Student: The target is a cupin domain protein from Peptoniphilus, and the binder is an antibody Fv. How does the starting design sit?

Target: MNFFEYRKESGVELEETIYENGYIKIIRIVSSGETTDFMESSMNEHVFLIQGKARITFENDKEIEMSAGDYILIEKNTRHRVSYTSSEPHCLWHCIYEKV

Starting design: VH: EVQLVESGGGLVQPGGSLRLSCAASGFNLSNHIMNWVRQAPGKGLEWVGEIGVALSPGTTHYAESVKGRFTISRDDSKNSLYLQMNSLKTEDTAVYYCARLYSWIPPSGSPNDNKAPWGQGTTVTVSS VL: DIVMTQTPLSLSVTPGQPASISCKSSQSLELPGGLLLLNWVLQKPGQSPQRLIYEGSNRDSGVPDRFSGSGSGTDFTLKISRVEAEDVGVYYCMQILELPTFGQGTKLEIK

Here is the predicted structure of the unmutated complex.
């Protein structure tokens, strides 16, 4: 598979599982202007932005701007939202969820 | 509603072959590891094998008791899972279930990702 | 393969009394953060199996709070604080650290 080859429909994030076992899940996400509500997980989330520009907003009003090549670890039980995603180019994310 | 429905069970002689099907609805089969689990009459649950997600289709694993005789495949265009059973033995007599055995609670996942559905089962009887 | 051993294999309980089922794994199922890669599955008479507890202690939707899972390392326990008639069935522990394996099952009956 090629990470830069995908089919994105307007207004809907593409989310595909690349790998899964009992304690690791790896997904690809393609976004283009989509944002999220505040969310959290009982898992650690390793977030790689492979393409595009994005912003992640945390509940304590901290914001992180992300560009292609950037990585962040979102530790379990950390409330956050994706508050911006670029549309030209699309945002291409790789996320690894790990149970801890 | 997340649902798995098995079919294709029946009576077969030792040494014969049978193909089981599992139709999924309410979720996209391509994003999940799928499993076959069997239960011999009056016995406990026995894991039979798994197939990886659609983007990792070469990742099949089998219980030692069926390795080399059973093959799991998927057809994502039909949202279906298959179990090809060859060289059947009397000890393969069981109810066969397809199932999702892993649970995931990601913040951005489908609301169905944490579910672990089992089908109703299909009965395979191997006897002469 | 990870061997899962359940005790007892059969349990007869007076309604309203507690029940406890033990499960032991041949290797640790505990992740560094303390999460247990161990599920409990219930098969009621004439029904398909259904997950009851996931990841050691998390109850599935609709599971009464009289059910609780606990453990660490290689030793796990499912407890029912007050057994009811609807709890009859066979309880299996299973591990998801590697290729799934099940315990032998514990048949719960009402006395």
């Amino acid at each position: 598979m090629n990470f830069f080859e995908y089919r994105k429909e307007s207004g809907v994030e593409l989310e595909e599982t690349i790998y899964e076992n009992g304690y690791i899940k790896i997904i690809r996400i393609v976004s283009s202007g989509e944002t999220t509500d505040f969310m959290e997980s009982s898992m650690n989330e390793h977030v790689f932005l492979i393409q595009g520009k994005a912003r992640i907003t945390f509940e304590n009003d901290k914001e992180i701007e992300m560009s292609a090549g950037d990585y962040i670890l979102i530790e379990k039980n950390t409330r956050h939202r994706v508050s911006y995603t670029s549309s030209e180019p699309h945002c291409l994310w790789h996320c690894i969820y790990e149970k801890v | 509603e997340v649902q798995l429905v098995e079919s294709g069970g029946g009576l077969v002689q030792p040494g014969g072959s049978l193909r089981l099907s599992c139709a999924a609805s309410g979720f996209n089969l391509s994003n999940h590891i799928m499993n076959w689990v069997r239960q011999a009459p009056g016995k406990g649950l026995e894991w039979v094998g798994e197939i990886g997600v659609a983007l990792s289709p070469g990742t099949t694993h089998y219980a030692e008791s069926v390795k080399g005789r059973f093959t799991i495949s998927r057809d994502d265009s039909k949202n279906s899972l298959y179990l090809q059973m060859n060289s059947l033995k009397t000890e393969d007599t069981a109810v066969y279930y397809c199932a999702r055995l892993y649970s995931w609670i990601p913040p951005s996942g489908s609301p169905n990702d944490n579910k672990a559905p089992w089908g109703q089962g299909t009965t395979v009887t191997v006897s002469s | 393969d990870i061997v899962m051993t359940q005790t007892p294999l059969s349990l007869s309980v007076t309604p309203g009394q507690p029940a406890s089922i033990s499960c032991k794994s041949s290797q640790s199922l505990e992740l560094p953060g303390g999460l247990l890669l161990l599920n409990w599955v219930l098969q009621k008479p004439g029904q398909s199996p259904q997950r009851l507890i996931y990841e050691g202690s998390n109850r599935d939707s609709g599971v009464p709070d009289r059910f609780s899972g606990s453990g660490s390392g290689t030793d796990f326990t499912l407890k029912i604080s007050r057994v009811e008639a609807e709890d009859v069935g066979v309880y299996y522990c299973m591990q998801i650290l590697e290729l799934p394996t099940f315990g032998q099952g514990t048949k719960l009956e009402i006395k």

Tutor: Every structure and effect on binding here is computed by a model, not measured. Numbering runs sequentially along each chain, without an antibody scheme.

Heavy-chain N31, I33, V53, L55 and S56 line the target strand from E16 to E20. In CDR-H3, heavy-chain Y102 covers target E20 to G22, while W104 lies among target residues including Y23, K25, M43 and K99. Light-chain CDR-L1 holds the target's end, K99 and V100. Light-chain E55 forms a salt bridge with K99, and light-chain L37 and L97 meet target Y23.

Student: How would you classify the first step, heavy-chain S108R?

Tutor: Affinity-enhancing, by prediction, so it becomes the baseline. This CDR-H3 serine only grazes the target. Arginine forms a salt bridge with target E13 and rests against I29 and M39, which plausibly suits its charged tip and long aliphatic stem. Other contacts shift too: heavy-chain W104 gains a hydrogen bond to target E20, and heavy-chain D113 loses both an unfavorable approach to target E15 and a salt bridge with K25.

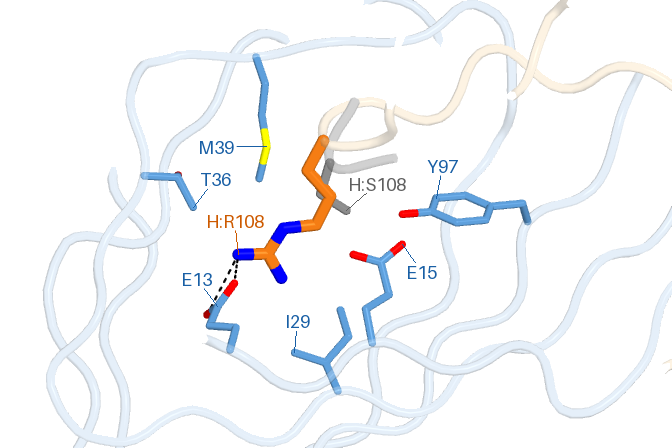
Heavy-chain S108R, old side chain gray and new orange, with target residues including E13, I29 and M39 in blue. Each close-up shows one of several predicted models, with close polar atoms joined by dashes; the text follows the consensus of the predictions, so the two can differ.

Student: How does heavy-chain V53T alter recognition?

Tutor: Predicted recognition is essentially unchanged, and the baseline stays. In CDR-H2, valine touches target T17 and I18, and the similarly sized threonine hydrogen-bonds to their backbone. Those bonds may only repay the cost of removing its hydroxyl from water.

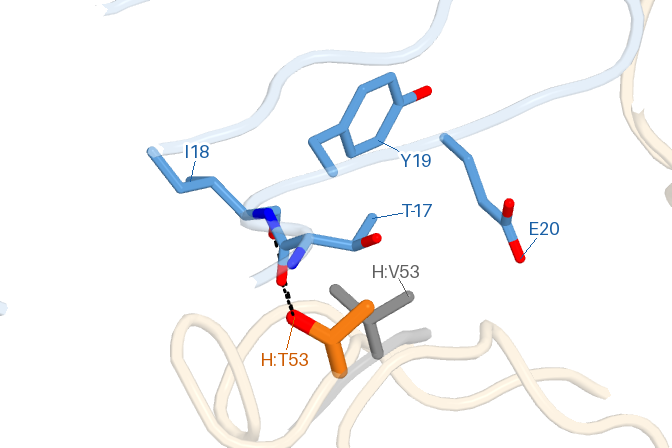
Heavy-chain V53T beside target T17 and I18.

Student: Does heavy-chain I33Q make a weaker binder?

Tutor: A stronger one, in fact, as modelled, and it carries forward. Both CDR-H1 residues lie against target E20 and hydrogen-bond to it through their own backbone. A polar side chain may suit that acidic neighbor, but the contacts don't explain the gain.

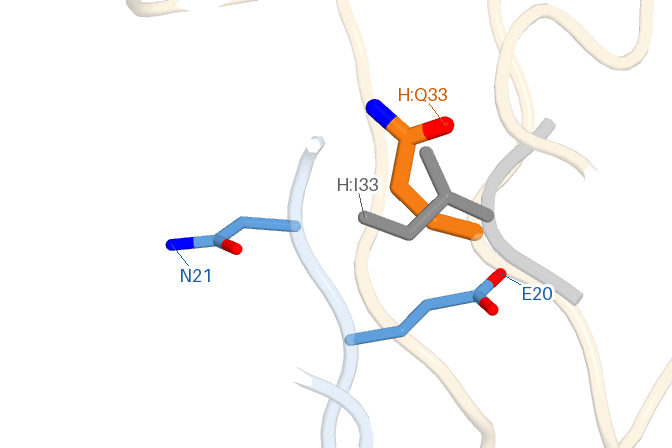
Heavy-chain I33Q beside target E20 and N21.

Student: Is heavy-chain S30G better, worse or the same?

Tutor: About the same in the prediction, so it isn't kept. Neither residue makes a lasting target contact from this CDR-H1 position.

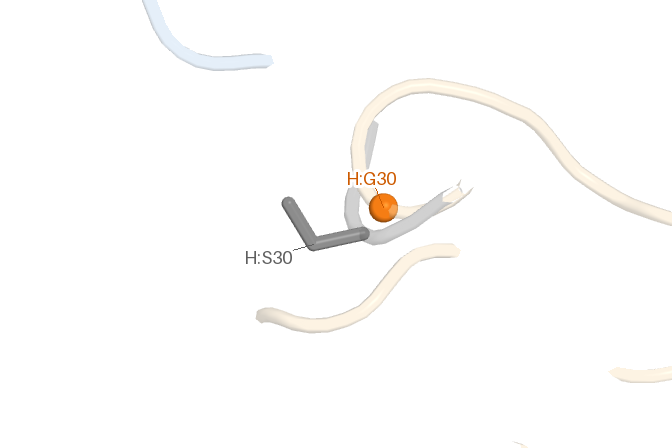
Heavy-chain S30G, with no target residue near enough to draw.

Student: Is binding better with heavy-chain S56A/R108G plus light-chain L35V?

Tutor: No, it is predicted to be worse. Glycine gives up the salt bridges that R108 makes with target E13 and E15 in this baseline. Alanine, like serine, only brushes target I18. Valine keeps the backbone bond to target V100 but packs there instead of against K99. The lost charge is a plausible cause, though this step cannot separate the substitutions.

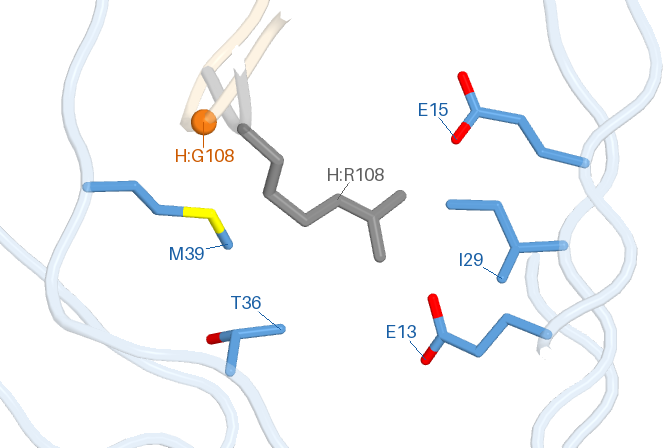
Heavy-chain R108G near target E13, E15 and I29.

Student: Would light-chain L37P help or hurt?

Tutor: It is expected to hurt badly. This CDR-L1 leucine rests on target Y23, and proline loses that contact. Light-chain L31 also leaves target K99 and V100 for Y23, suggesting that proline's constrained backbone rearranges the loop.

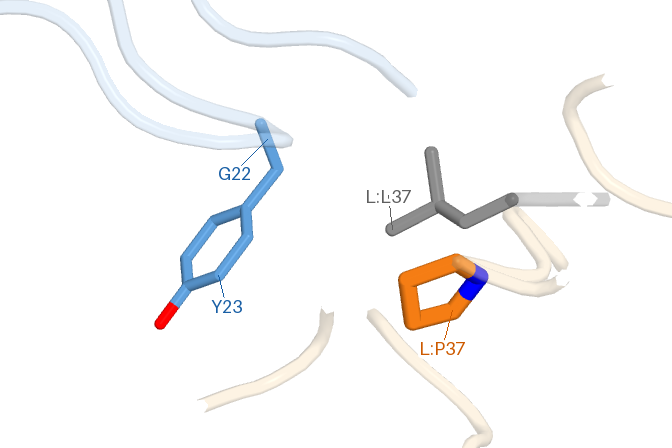
Light-chain L37P near target G22 and Y23.

Student: How would you classify light-chain G33N?

Tutor: Strongly affinity-reducing, by prediction. In the baseline, light-chain G33, G34 and L35 bond backbone to backbone with target V100. Asparagine still touches and hydrogen-bonds to V100, but its neighbors lose their bonds. Glycine probably permits a turn that asparagine adopts less easily.

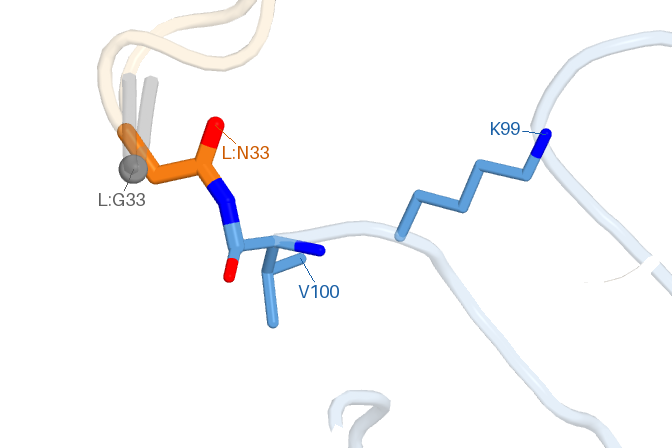
Light-chain G33N beside target K99 and V100.

Student: What happens to recognition with heavy-chain Y102K plus light-chain L31I/G34F?

Tutor: Modelled recognition worsens sharply. Previously, tyrosine covers target E20 to G22, leucine touches K99 and V100, and glycine bonds to V100. The variant cannot be placed reliably on the target, so its contacts are unknown, and no single substitution can be blamed.

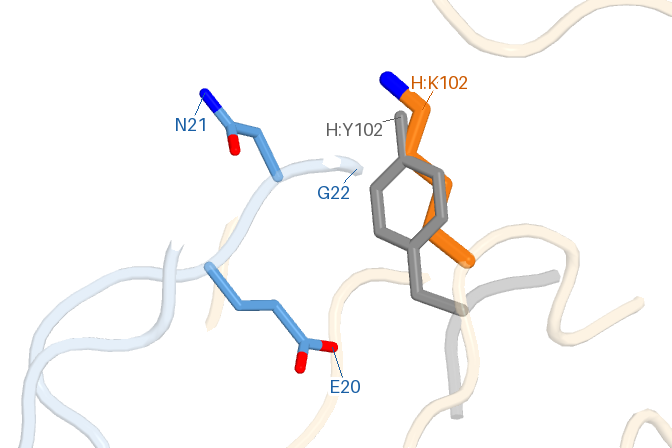
Heavy-chain Y102K with target E20, N21 and G22.

Student: Does heavy-chain L55T/Y102N plus light-chain L97F weaken the binder?

Tutor: Yes, it is predicted to be far weaker. Threonine keeps leucine's contacts with target M1 and E16 and adds hydrogen bonds to the T17 and I18 backbone. Asparagine trades tyrosine's packing for hydrogen bonds to target E20 and N21. In CDR-L3, phenylalanine hardly reaches target Y23, where leucine sits snugly. The added bonds apparently cannot replace the lost packing, though each substitution's share is unclear.

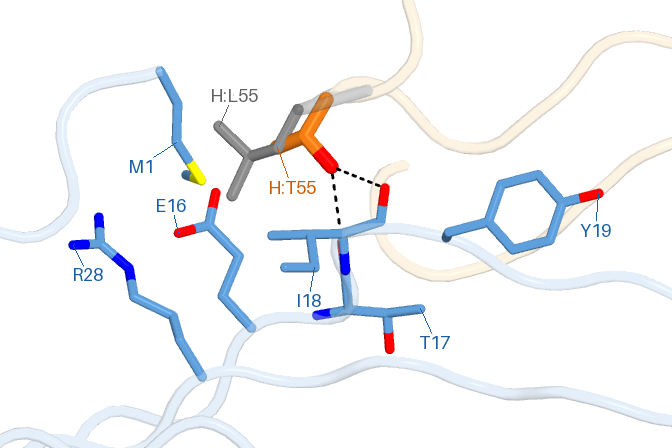
Heavy-chain L55T near target M1, E16, T17 and I18.

Student: How does heavy-chain N31L/W104Y plus light-chain L35F compare with the baseline?

Tutor: Far worse, as computed. It replaces an asparagine bonded to target T17, a tryptophan bonded to E20 and nestled against G22 to K25, and a leucine touching K99. No dependable binding arrangement emerges. Losing the broad tryptophan ring could be costly, but that substitution is not isolated.

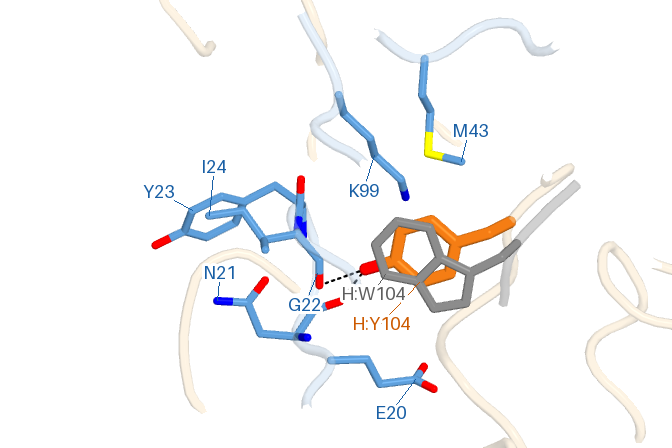
Heavy-chain W104Y with target E20, Y23, M43 and K99.

Student: Is binding better with heavy-chain R108S?

Tutor: No, predicted binding is worse, so arginine stays. Serine merely skims target M39, losing the salt bridges to E13 and E15 and the contact with I29. This lone reversal supports the value of a long, positive side chain here.

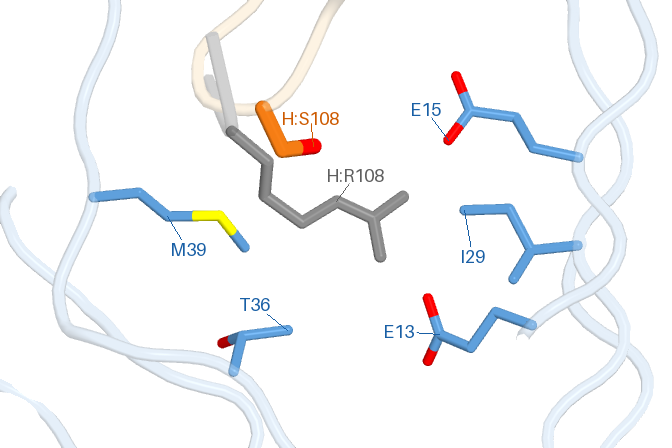
Heavy-chain R108S near target E13, E15, I29 and M39.

Student: Would heavy-chain Q33T/V53T plus light-chain L36S help or hurt?

Tutor: It is predicted to help, and all three enter the baseline. T33 keeps glutamine's contacts and adds a hydrogen bond to the backbone of target E20. T53 still packs against target T17 and I18 and now bonds to their backbone. Light-chain position 36 has no stable contact either way. Short hydroxyl side chains seem to suit this strand, but V53T alone is neutral on an earlier baseline, so the credit belongs to the combination.

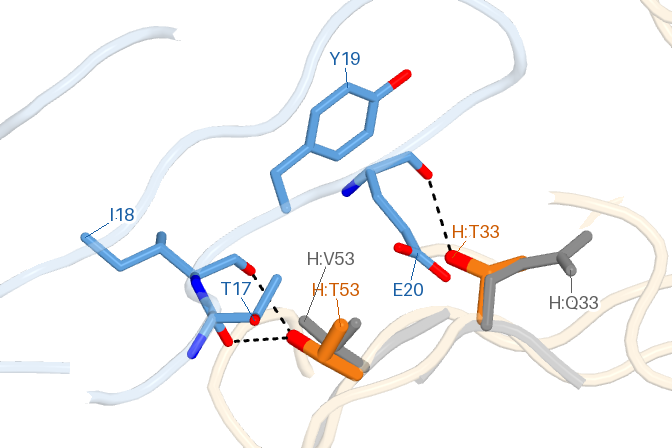
Heavy-chain Q33T/V53T along target T17 to E20.

Student: How would you classify heavy-chain N31I/Y102A/R108M?

Tutor: Strongly affinity-reducing in the model. It removes the amide beside target T17, the ring over E20 to G22, and the charge paired with E13 and E15. Any of these could matter, and the variant's placement is too uncertain to describe new contacts.

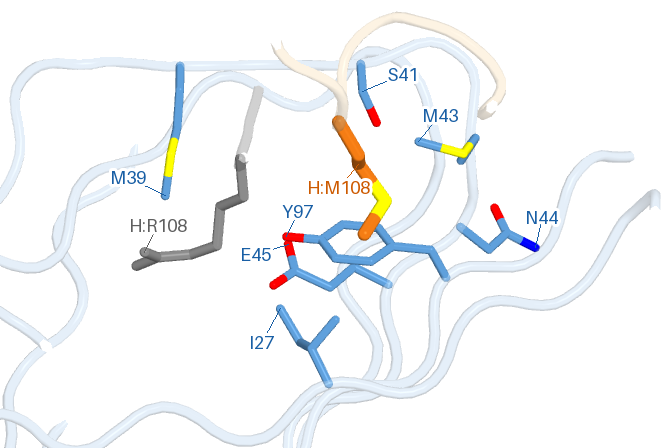
Heavy-chain R108M, laid onto the earlier design's pose, with target I27, M39 and Y97.

Student: How does heavy-chain S56I alter recognition?

Tutor: Predicted recognition hardly changes, and serine stays. Its hydrogen bond to the backbone of target I18 gives way to isoleucine's packing against I18 and Y19, apparently an even trade.

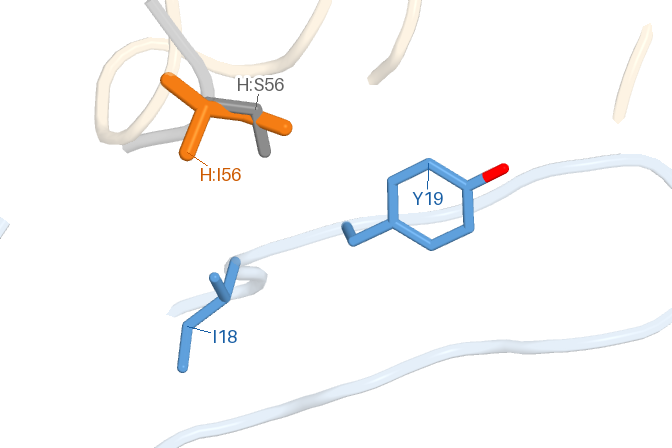
Heavy-chain S56I beside target I18 and Y19.

Student: Does heavy-chain L55F make a weaker binder?

Tutor: Not weaker, just about equivalent by prediction, so leucine stays. Both touch target M1 and E16. Phenylalanine meets T17 instead of I18, and heavy-chain T53 also loses its packing against I18. The ring seems only to redistribute contact.

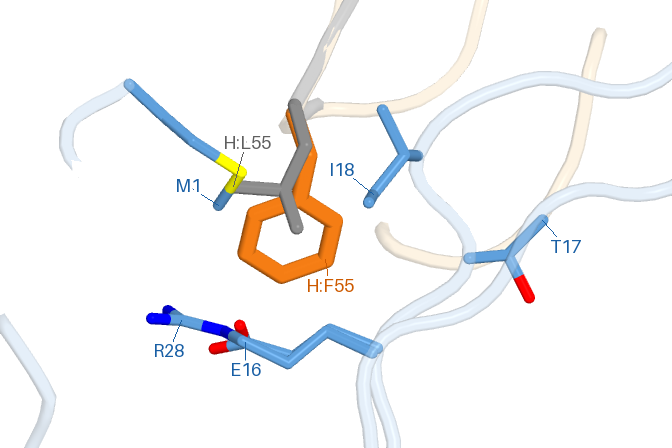
Heavy-chain L55F near target M1, E16, T17 and I18.

Student: Which design ranks highest overall?

Tutor: The one carrying heavy-chain I33T/V53T/S108R and light-chain L36S relative to the start. It is predicted to bind far better than the starting design, with a confidently modelled interface.

Final design: VH: EVQLVESGGGLVQPGGSLRLSCAASGFNLSNHTMNWVRQAPGKGLEWVGEIGTALSPGTTHYAESVKGRFTISRDDSKNSLYLQMNSLKTEDTAVYYCARLYSWIPPRGSPNDNKAPWGQGTTVTVSS VL: DIVMTQTPLSLSVTPGQPASISCKSSQSLELPGGLSLLNWVLQKPGQSPQRLIYEGSNRDSGVPDRFSGSGSGTDFTLKISRVEAEDVGVYYCMQILELPTFGQGTKLEIK

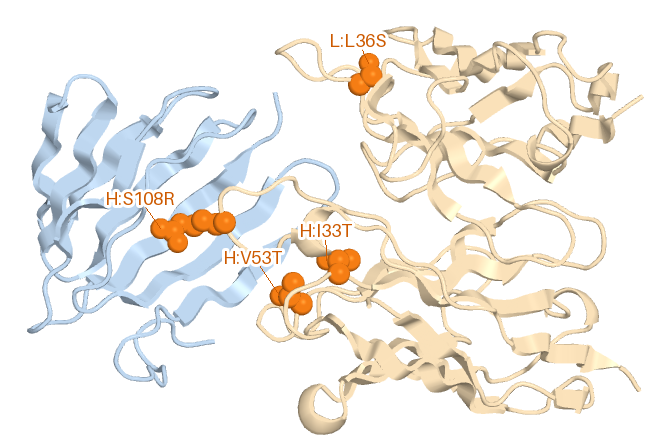
The final complex, target pale blue and binder pale orange, with side chains that differ from the start as orange spheres.

Student: What does this target want from a binder?

Tutor: The predictions favor a long, positive side chain at heavy-chain 108, reaching target E13 and E15. Along target T17 to E20, they favor compact hydrogen-bonding residues, with heavy-chain N31, T33 and T53 as a set. They appear to favor large aromatics at heavy-chain 102 and 104 over target E20 to K25, though that evidence comes from combined substitutions. Around target Y23, the favored design keeps light-chain L37 and L97, and at target V100 it keeps light-chain G33 and G34 for backbone bonding.

Heavy-chain 30, 55 and 56 tolerate the single substitutions tried. The predictions argue against removing the arginine, putting proline at light-chain 37, disturbing the CDR-L1 glycines, or assuming that extra hydrogen bonds will make up for lost packing.